User: The target is a bacterial polymerase beta nucleotidyltransferase domain-containing protein: MQNINLLPFSDDVVKKLDNLVSVIRSSVTDCCKIVLFGSYARAEYKASSDFDILVLTETVVPREIRGELYSFFEENNSDLVFYTTEAFNDSQALLVRRIKKEGVLLWKG

The starting antibody Fv is: VH: EVQLVESGGGLVKPGGSLKLSCAASGFEEGNYVDSWVRQTPEKRLEWVAMIDSGGTYIYYPDSVKGRFTISRDNAKNTLYLQMSSLRSEDTAMYYCARGELLNPDSYWGQGTLVTVSA VL: DIQMTQSPASQSASLGESVTITCLASQTISSALAWYQQKPGKSPQLLIYAASSLMDGVPSRFSGSGSGTKFSFKISSLQAEDFVSYYCQQYYRGSMTFGGGTKLEIK

In silico complex, binder last:
């Protein structure tokens, strides 16, 4: 994860994020980008804070794969959001505008 | 084509202030890490400020902390460096630089010269 | 702060030879290391990131290796345009430190 090295996260945080990214990549074959947002991206996190992760893909991620990843992330106190790149770029949703402003790229295919 | 263009350099006396600007053009919308890097007359490269795309993570080395302030105006695609309490050792060519996705500073401007002399 | 010790400070070589430049980090930086080329009167140009990944358009005669604290940069089959300056840079966890540079001169 090259861009995260430009930010001053502890080794423990980087290790946790690397594990989450690895699980996404192993399950989602057409993943384009994985983006951190929320309190970690804003530098407002505490020890108890969840990771908020966006997965951008070329095509819609199948429901079964999304369900498995949601369950894994819930067990790891983390949240997932999926968008295709096209839907993300075209969206006017408040969440999407927030992510475009604050997001930190973790991985790109 | 992408471009970074620095401006605002010049001659200033010790203790003075100067504000540098860096205009970015041609870049896609994205999450960049922007920095100011200076090259001394001895050809040493020294990072002096870094700011993330959201303006949340801002860092300085000890040599300039408290004297330099990096900022950005995303609406104008412009990066700034406010320098104060300038010293002779701050004399350098000042580059703005942008880290693209997965890369450290892969785009550099041509630099603006700052000379601090009595 | 993470200190980068780059050696040698200068190196003479002939066309067609190979050279190796090293950088030592004062603590582990994993693979967060870049190599830059700087031609006289120009800004630095990124050649290699993540210790060993070549930027697009960089000739394959350039290569990098290493992780942790010790890193190497090699130019094989030196061309006339390669006799310029080179810098390593660490970019580990919100800091950036450059090595002192290596000036490569033609014999």
């Amino acid at each position: 994860m090259q861009n995260i090295n430009l930010l001053p996260f502890s080794d423990d945080v980087v290790k946790k994020l690397d594990n989450l990214v690895s699980v996404i990549r192993s399950s989602v074959t057409d993943c384009c980008k994985i983006v951190l947002f929320g309190s970690y991206a804003r530098a407002e996190y505490k020890a108890s804070s969840d990771f908020d992760i966006l997965v951008l893909t070329e095509t819609v991620v199948p429901r079964e794969i999304r369900g498995e990843l949601y369950s894994f992330f819930e067990e790891n106190n983390s949240d997932l959001v999926f968008y295709t790149t096209e839907a993300f770029n075209d969206s006017q949703a408040l969440l999407v505008r927030r992510i475009k402003k604050e997001g930190v790229l973790l991985w790109k295919g | 084509e992408v471009q970074l263009v620095e401006s605002g350099g010049g001659l200033v006396k010790p203790g003075g202030s100067l504000k540098l600007s860096c205009a970015a053009s041609g870049f896609e919308e994205g999450n960049y890490v922007d920095s100011w890097v200076r090259q001394t007359p001895e050809k040493r490269l020294e990072w002096v400020a870094m700011i993330d795309s959201g303006g949340t993570y801002i860092y300085y080395p000890d040599s300039v902390k408290g004297r330099f302030t990096i900022s950005r105006d995303n609406a104008k695609n412009t990066l700034y460096l406010q320098m104060s309490s300038l010293r002779s050792e701050d004399t350098a060519m000042y580059y703005c630089a942008r880290g693209e996705l997965l890369n450290p500073d892969s785009y550099w401007g041509q630099g603006t010269l700052v000379t601090v002399s009595a | 702060d993470i200190q980068m010790t780059q050696s040698p400070a200068s190196q003479s070589a002939s066309l067609g030879e190979s050279v190796t430049i090293t950088c030592l980090a004062s603590q582990t930086i994993s693979s967060a290391l870049a190599w830059y080329q700087q031609k006289p009167g120009k800004s630095p140009q990124l050649l290699i990131y993540a210790a060993s990944s070549l930027m697009d358009g960089v000739p394959s005669r350039f290569s990098g290796s290493g992780s942790g604290t010790k890193f190497s940069f090699k130019i094989s089959s030196l061309q006339a345009e390669d006799f310029v300056s080179y810098y390593c840079q660490q970019y580990y966890r919100g800091s950036m430190t450059f090595g002192g540079g290596t000036k490569l001169e033609i014999k």

Where do they meet?

Model: Mainly along the target's N-terminal helix and following loop, numbering each chain sequentially. VL CDR3 contacts target Asn5, Leu6 and Asp11, VH CDR2 covers Leu7 to Phe9 and Ala43, and VH CDR3 reaches Leu105 and Lys108 on a strand. All structures and binding outcomes here are predictions, with no measurements behind them.

User: Taking that design as the reference, what do VL Y91L and G94I do?

Model: Together they are predicted to boost binding, and this variant becomes the reference. In CDR3, Leu91 rests against target Gln2 and Leu6 but lacks tyrosine's hydrogen bond to Gln2. Ile94 gives up glycine's backbone bonds to Asn5 and Leu6. The pose shifts, letting VH Glu29 form a salt bridge with target Lys101 and VH Asn31 bond to the Glu102 backbone. That repositioning may explain the gain, but neither replacement can be credited alone.

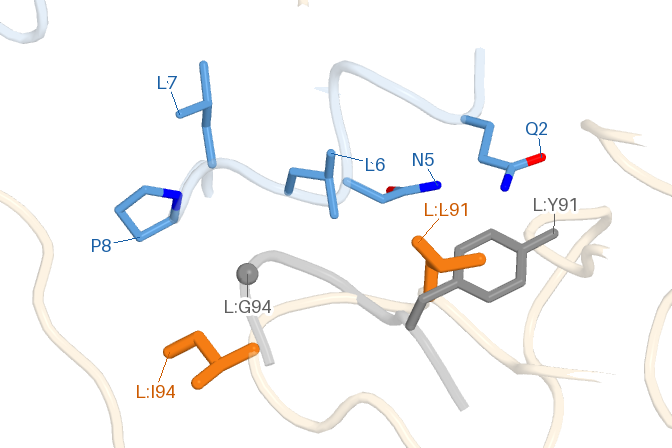
VL Y91L and G94I near target Gln2, Asn5 and Leu6, with old side chains gray, new ones orange and target residues blue. Dashes in these pictures mark polar contacts in a single prediction; the text follows the consensus of the predictions, so the two can differ.

User: What about VH E29L with VL Y92A?

Model: Predicted affinity falls sharply, and no reliable pose emerges. Leucine cannot keep Glu29's salt bridge to target Lys101, and alanine lacks the hydroxyl with which Tyr92 bonds to Asp11. Either loss could matter.

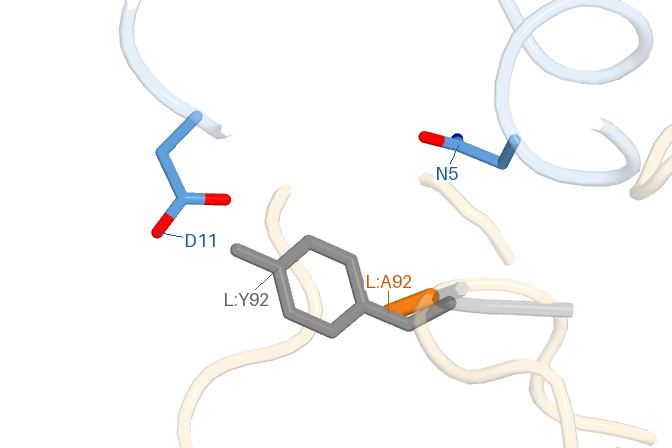
VL Y92A, overlaid on the reference pose, near target Asn5 and Asp11.

User: And VL A32S?

Model: It is predicted to bind more weakly. In CDR1, Ala32 only grazes target Asn5, whereas serine hydrogen-bonds to the Met1 backbone. Meanwhile VL Leu91, Tyr92 and Arg93 lose contacts with target Leu6, Asp11 and Asn5, respectively, though these losses need not be the cause.

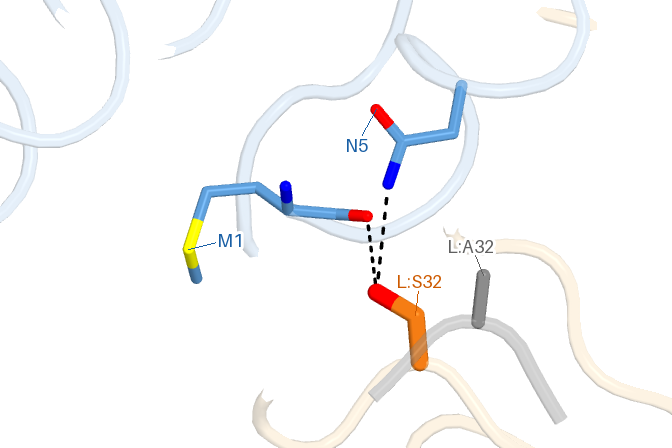
VL A32S beside target Met1 and Asn5.

User: How do VL A32R and Y49K fare?

Model: The pair is predicted to diminish binding greatly, leaving the pose uncertain. Ala32 lies by target Asn5, and framework Tyr49 brushes Gln2 and Lys108. Long, positive side chains might crowd the helix or repel Lys108.

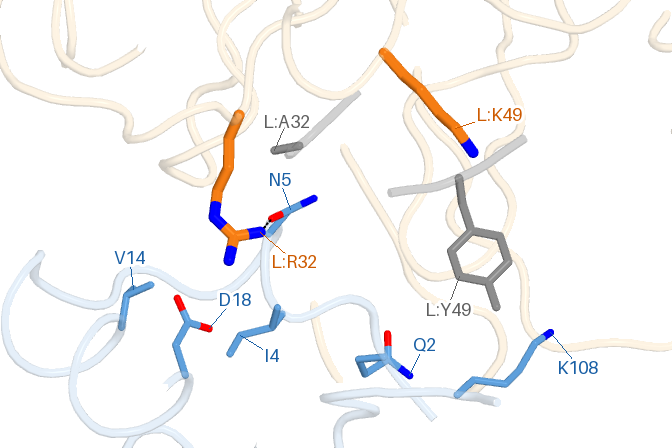
VL A32R and Y49K near target Gln2, Asn5 and Lys108.

User: What happens with VL Y49D and L91Y?

Model: This variant is predicted to bind far more weakly, with no dependable pose. Tyrosine returns to position 91, where leucine contacts target Gln2 and Leu6, and a short acid replaces the ring near Gln2 and Lys108. An opposite charge near a lysine does not guarantee a benefit.

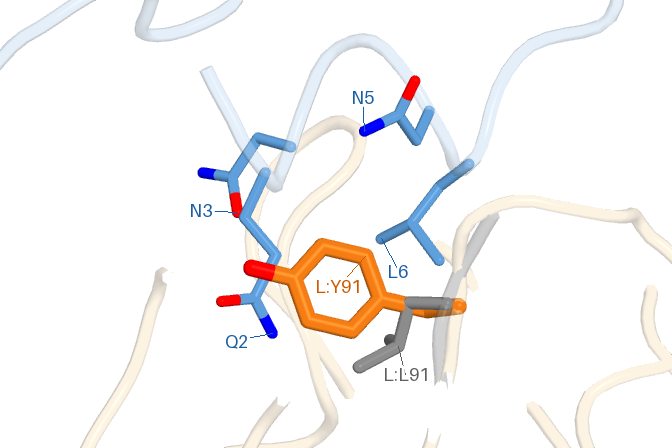
VL L91Y, overlaid on the reference pose, near target Gln2, Asn5 and Leu6.

User: And VH G30Y with L101A?

Model: Predicted affinity falls steeply, and the Fv cannot be placed with confidence. CDR3's Leu101 nestles against target Leu6 and Val104 while its backbone bonds to Asn3 and Leu105. Alanine may leave a cavity there, or tyrosine may crowd target Lys100 and Lys101, which Gly30 skims.

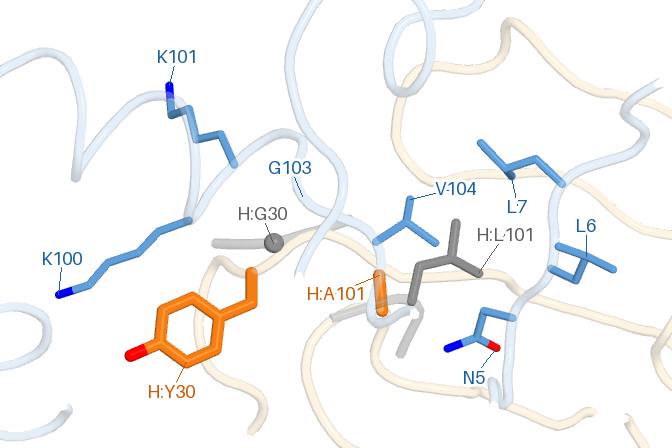
VH G30Y and L101A near target Leu6, Lys100, Lys101 and Val104.

User: What do VH E29I and L102F do?

Model: They are predicted to diminish binding severely, with no trustworthy pose. Isoleucine removes the charge paired with target Lys101, while phenylalanine puts a ring where Leu102 meets Val35 and Gly103. Their effects cannot be separated.

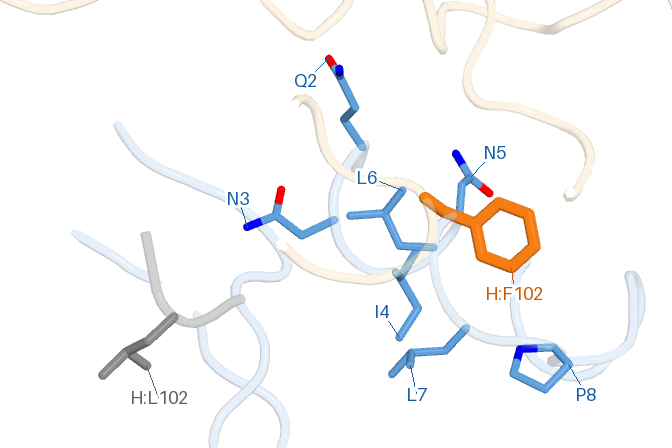
VH L102F, overlaid on the reference pose, with target Gln2 through Pro8.

User: How about VH L101I alone?

Model: It is predicted to bind much more weakly, and its pose is unresolved. Isoleucine is similarly hydrophobic but branches closer to the backbone. That may spoil the fit against target Leu6 and Val104, or the backbone bonds to Asn3 and Leu105.

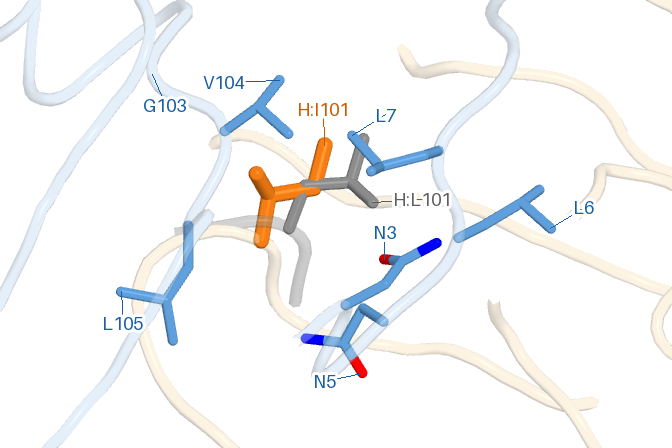
VH L101I among target Asn3, Leu6, Val104 and Leu105.

User: And VH E29P with VL D56W?

Model: Predicted affinity falls a long way, without a credible pose. Both replacements remove salt-bridging acids: Glu29 pairs with target Lys101, and Asp56, in VL CDR2, with Lys108. Proline may also distort VH CDR1.

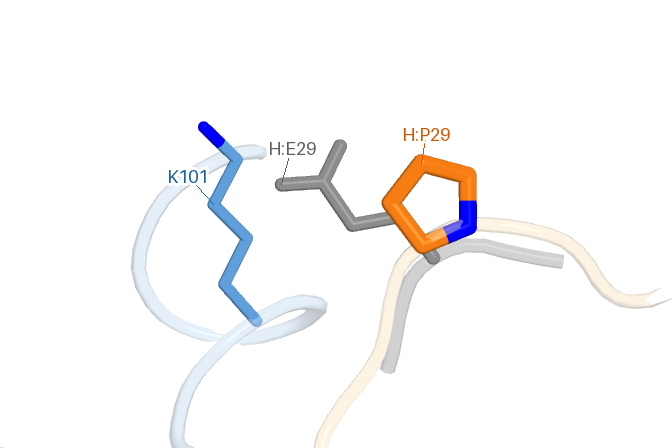
VH E29P beside target Lys101.

User: What does VH L101Q do?

Model: It is predicted to diminish binding. Glutamine keeps the contact with target Val104 and the backbone bond to Leu105, but loses Leu6 and Asn3. VH Glu100 and Asn103 also lose their bonds to Asn3. Alongside the isoleucine result, this suggests the spot needs leucine's shape as well as its hydrophobicity.

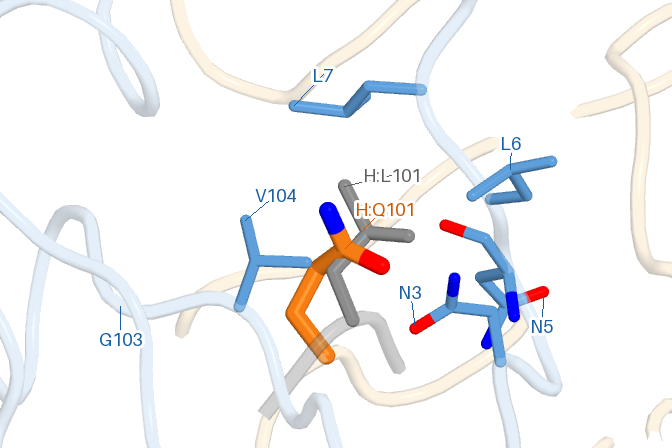
VH L101Q near target Asn3, Leu6 and Val104.

User: And VH Y57I?

Model: Predicted affinity is essentially unchanged, so the reference stays. This CDR2 tyrosine spans target Leu7, Pro8 and Ala43, while isoleucine reaches only Pro8. The ring's wider coverage seems dispensable here.

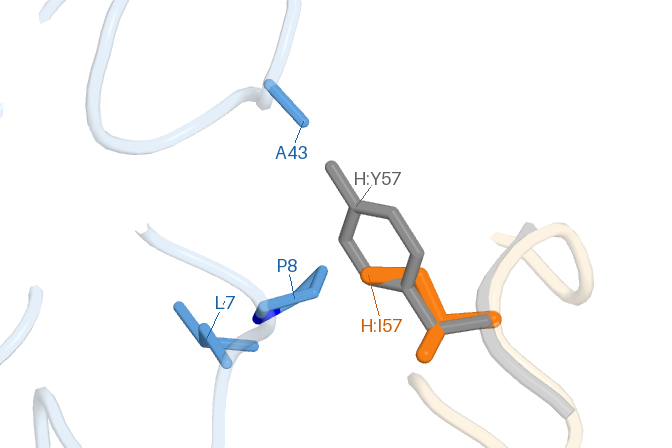
VH Y57I by target Leu7, Pro8 and Ala43.

User: How does VL A32H fare?

Model: It is predicted to bind more weakly. Histidine turns alanine's light touch on target Asn5 into a hydrogen bond, yet the same VL CDR3 contacts vanish as with serine. The position may simply have little room for more than alanine.

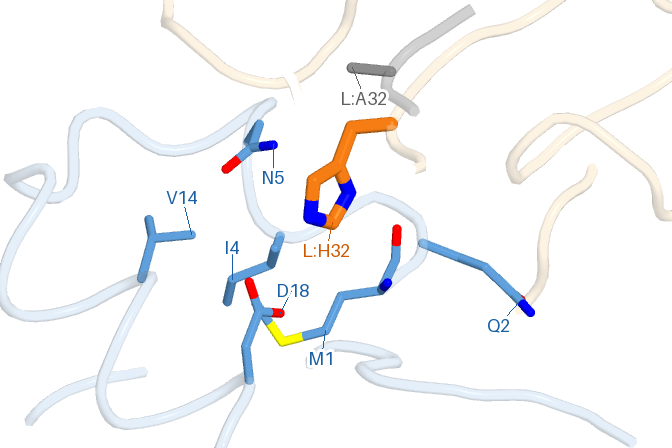
VL A32H near target Met1, Gln2 and Asn5.

User: What about VH N103T?

Model: Predicted affinity falls. This CDR3 residue keeps its backbone bond to target Asn3 but loses the hydrogen bond to Lys33. Threonine is polar too, but probably too short to reach as asparagine does.

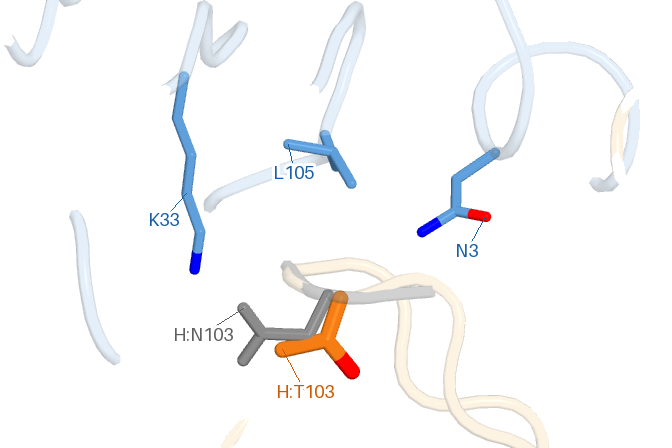
VH N103T near target Asn3, Lys33 and Leu105.

User: And VH G99N?

Model: It is predicted to boost binding greatly and becomes the reference. The contacts do not explain why: glycine has no steady target partner, and asparagine only brushes Leu6. It may stabilize the shape of VH CDR3. The VL CDR3 contacts lost with Ser32 and His32 disappear here too, so their loss alone is unlikely to explain those setbacks.

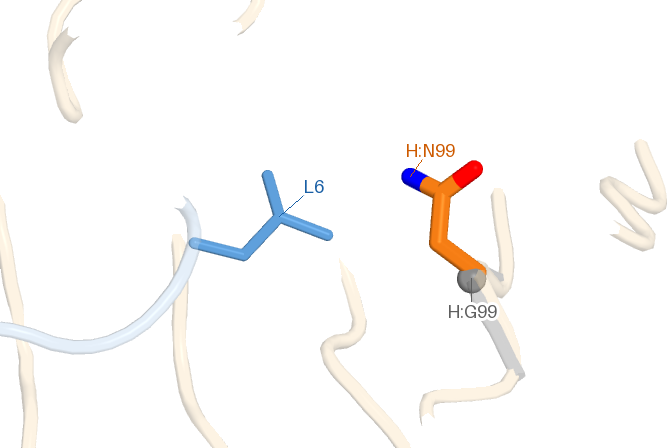
VH G99N beside target Leu6.

User: What do VH D52N and VL L91Y do?

Model: Predicted affinity holds about level, and neither is kept. Position 52, in CDR2, has no lasting target contact either way. Tyr91 trades leucine's contact with target Gln2 for Asn5 and Leu6, and VL Arg93 gains bonds to the Asn5 and Phe9 backbones. Tyrosine's acceptability here points to Y49D in the earlier pairing, although the background differs.

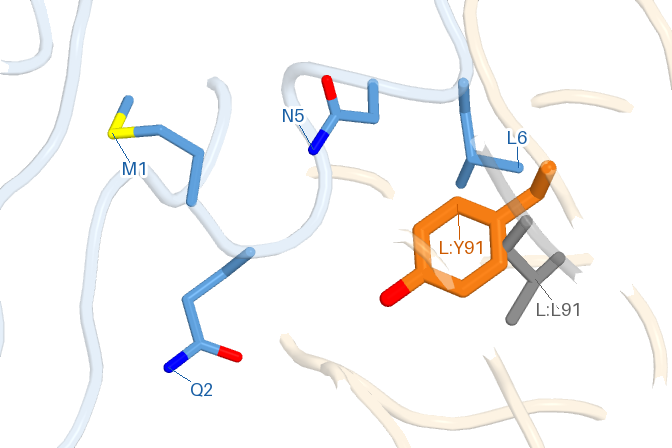
VL L91Y near target Gln2, Asn5 and Leu6.

User: And VH L102Y with VL I94L?

Model: This variant is predicted to bind more tightly and takes over as the reference. Tyr102 retains the contacts with target Val35 and Gly103, lies against Lys33 and bonds to it through the backbone. Ile94 only skims Leu6, whereas Leu94 forms a backbone bond with it and leans on Pro8, perhaps because it is less bulky near the main chain. Either replacement, or both, may supply the gain.

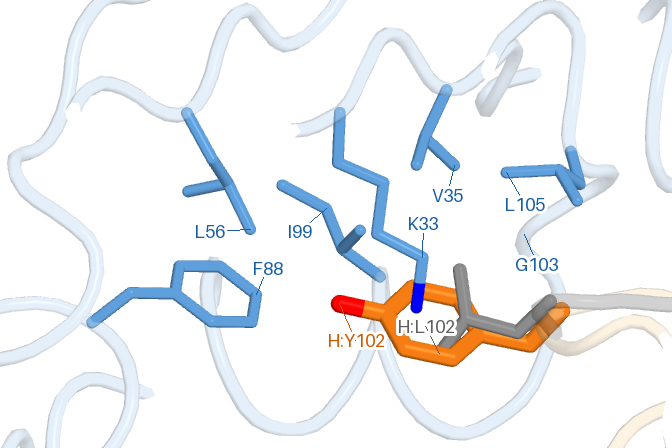
VH L102Y near target Lys33, Val35 and Gly103.

User: How about VH Y57I with N99L?

Model: Predicted affinity falls sharply. Ile57 again contacts only target Pro8, and Leu99 grazes Leu6, where Asn99 now has no steady contact. VH Glu100 and Tyr102 lose backbone bonds to target Asn3 and Lys33. Since Y57I is neutral on an earlier reference, N99L is the likelier cause, possibly by reshaping CDR3.

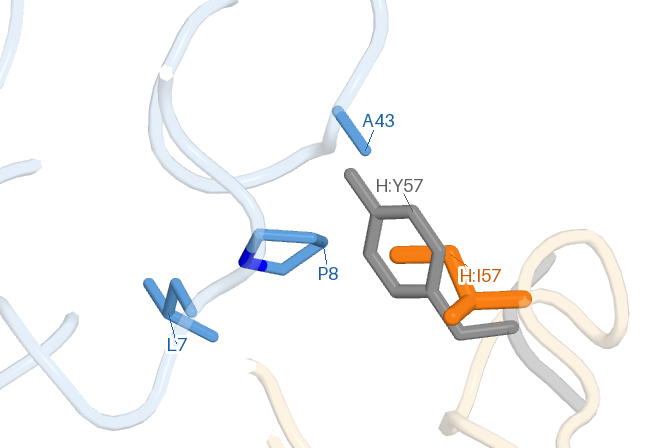
VH Y57I with target Leu7, Pro8 and Ala43.

User: And VL A32P with Y49V?

Model: They are predicted to diminish binding. Pro32 sits more fully against target Asn5 than alanine does, and Val49 keeps tyrosine's contact with Gln2. However, VH Tyr102 loses its hold on Lys33, and VL Leu94 its backbone bond to Leu6, so the local fit may come at a cost elsewhere.

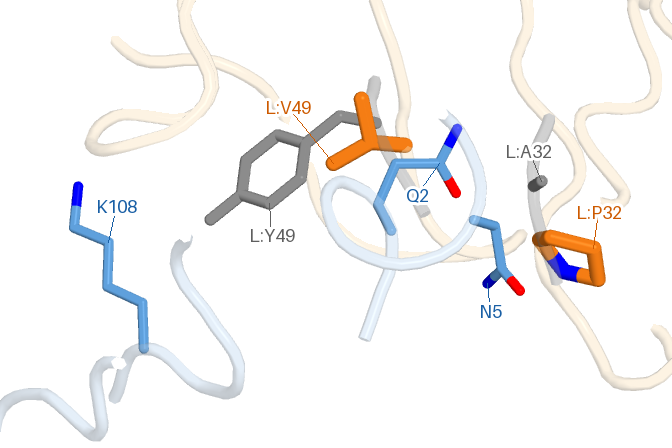
VL A32P and Y49V near target Gln2, Asn5 and Lys108.

User: Which design is best overall?

Model: The one carrying VH G99N and L102Y with VL Y91L and G94L. It is predicted to bind far more tightly than the start, with a confidently modelled interface.

Its sequence is: VH: EVQLVESGGGLVKPGGSLKLSCAASGFEEGNYVDSWVRQTPEKRLEWVAMIDSGGTYIYYPDSVKGRFTISRDNAKNTLYLQMSSLRSEDTAMYYCARNELYNPDSYWGQGTLVTVSA VL: DIQMTQSPASQSASLGESVTITCLASQTISSALAWYQQKPGKSPQLLIYAASSLMDGVPSRFSGSGSGTKFSFKISSLQAEDFVSYYCQQLYRLSMTFGGGTKLEIK

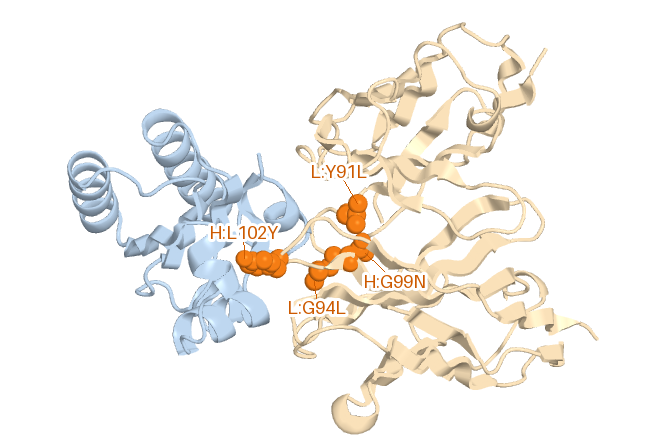
The whole final complex, with the target pale blue, the binder pale orange and side chains that differ from the start as orange spheres.

User: What does this target want from a binder?

Model: The predictions favor a VH CDR3 that bridges the target's N-terminal helix and nearby strands. That means leucine at VH 101 against target Leu6 and Leu7, asparagine at VH 103 to reach Lys33, and asparagine at VH 99, apparently for loop shape. Tyrosine at VH 102, against Lys33 and Val35, and leucine at VL 94, by Leu6 and Pro8, are favored as a pair.

Around these, VH Glu29, VL Asp56 and VL Arg93 complement target Lys101, Lys108 and Asp11, though no variant isolates those charges. VH 57 tolerates tyrosine or isoleucine, and VL 91 appears to accept leucine or tyrosine.

The predictions argue against isoleucine or glutamine at VH 101, threonine at VH 103, and enlarging VL Ala32, even for a new hydrogen bond. On evidence from paired replacements only, they also discourage leucine at VH 99, removing the acids that face lysines, and replacing VL Tyr49.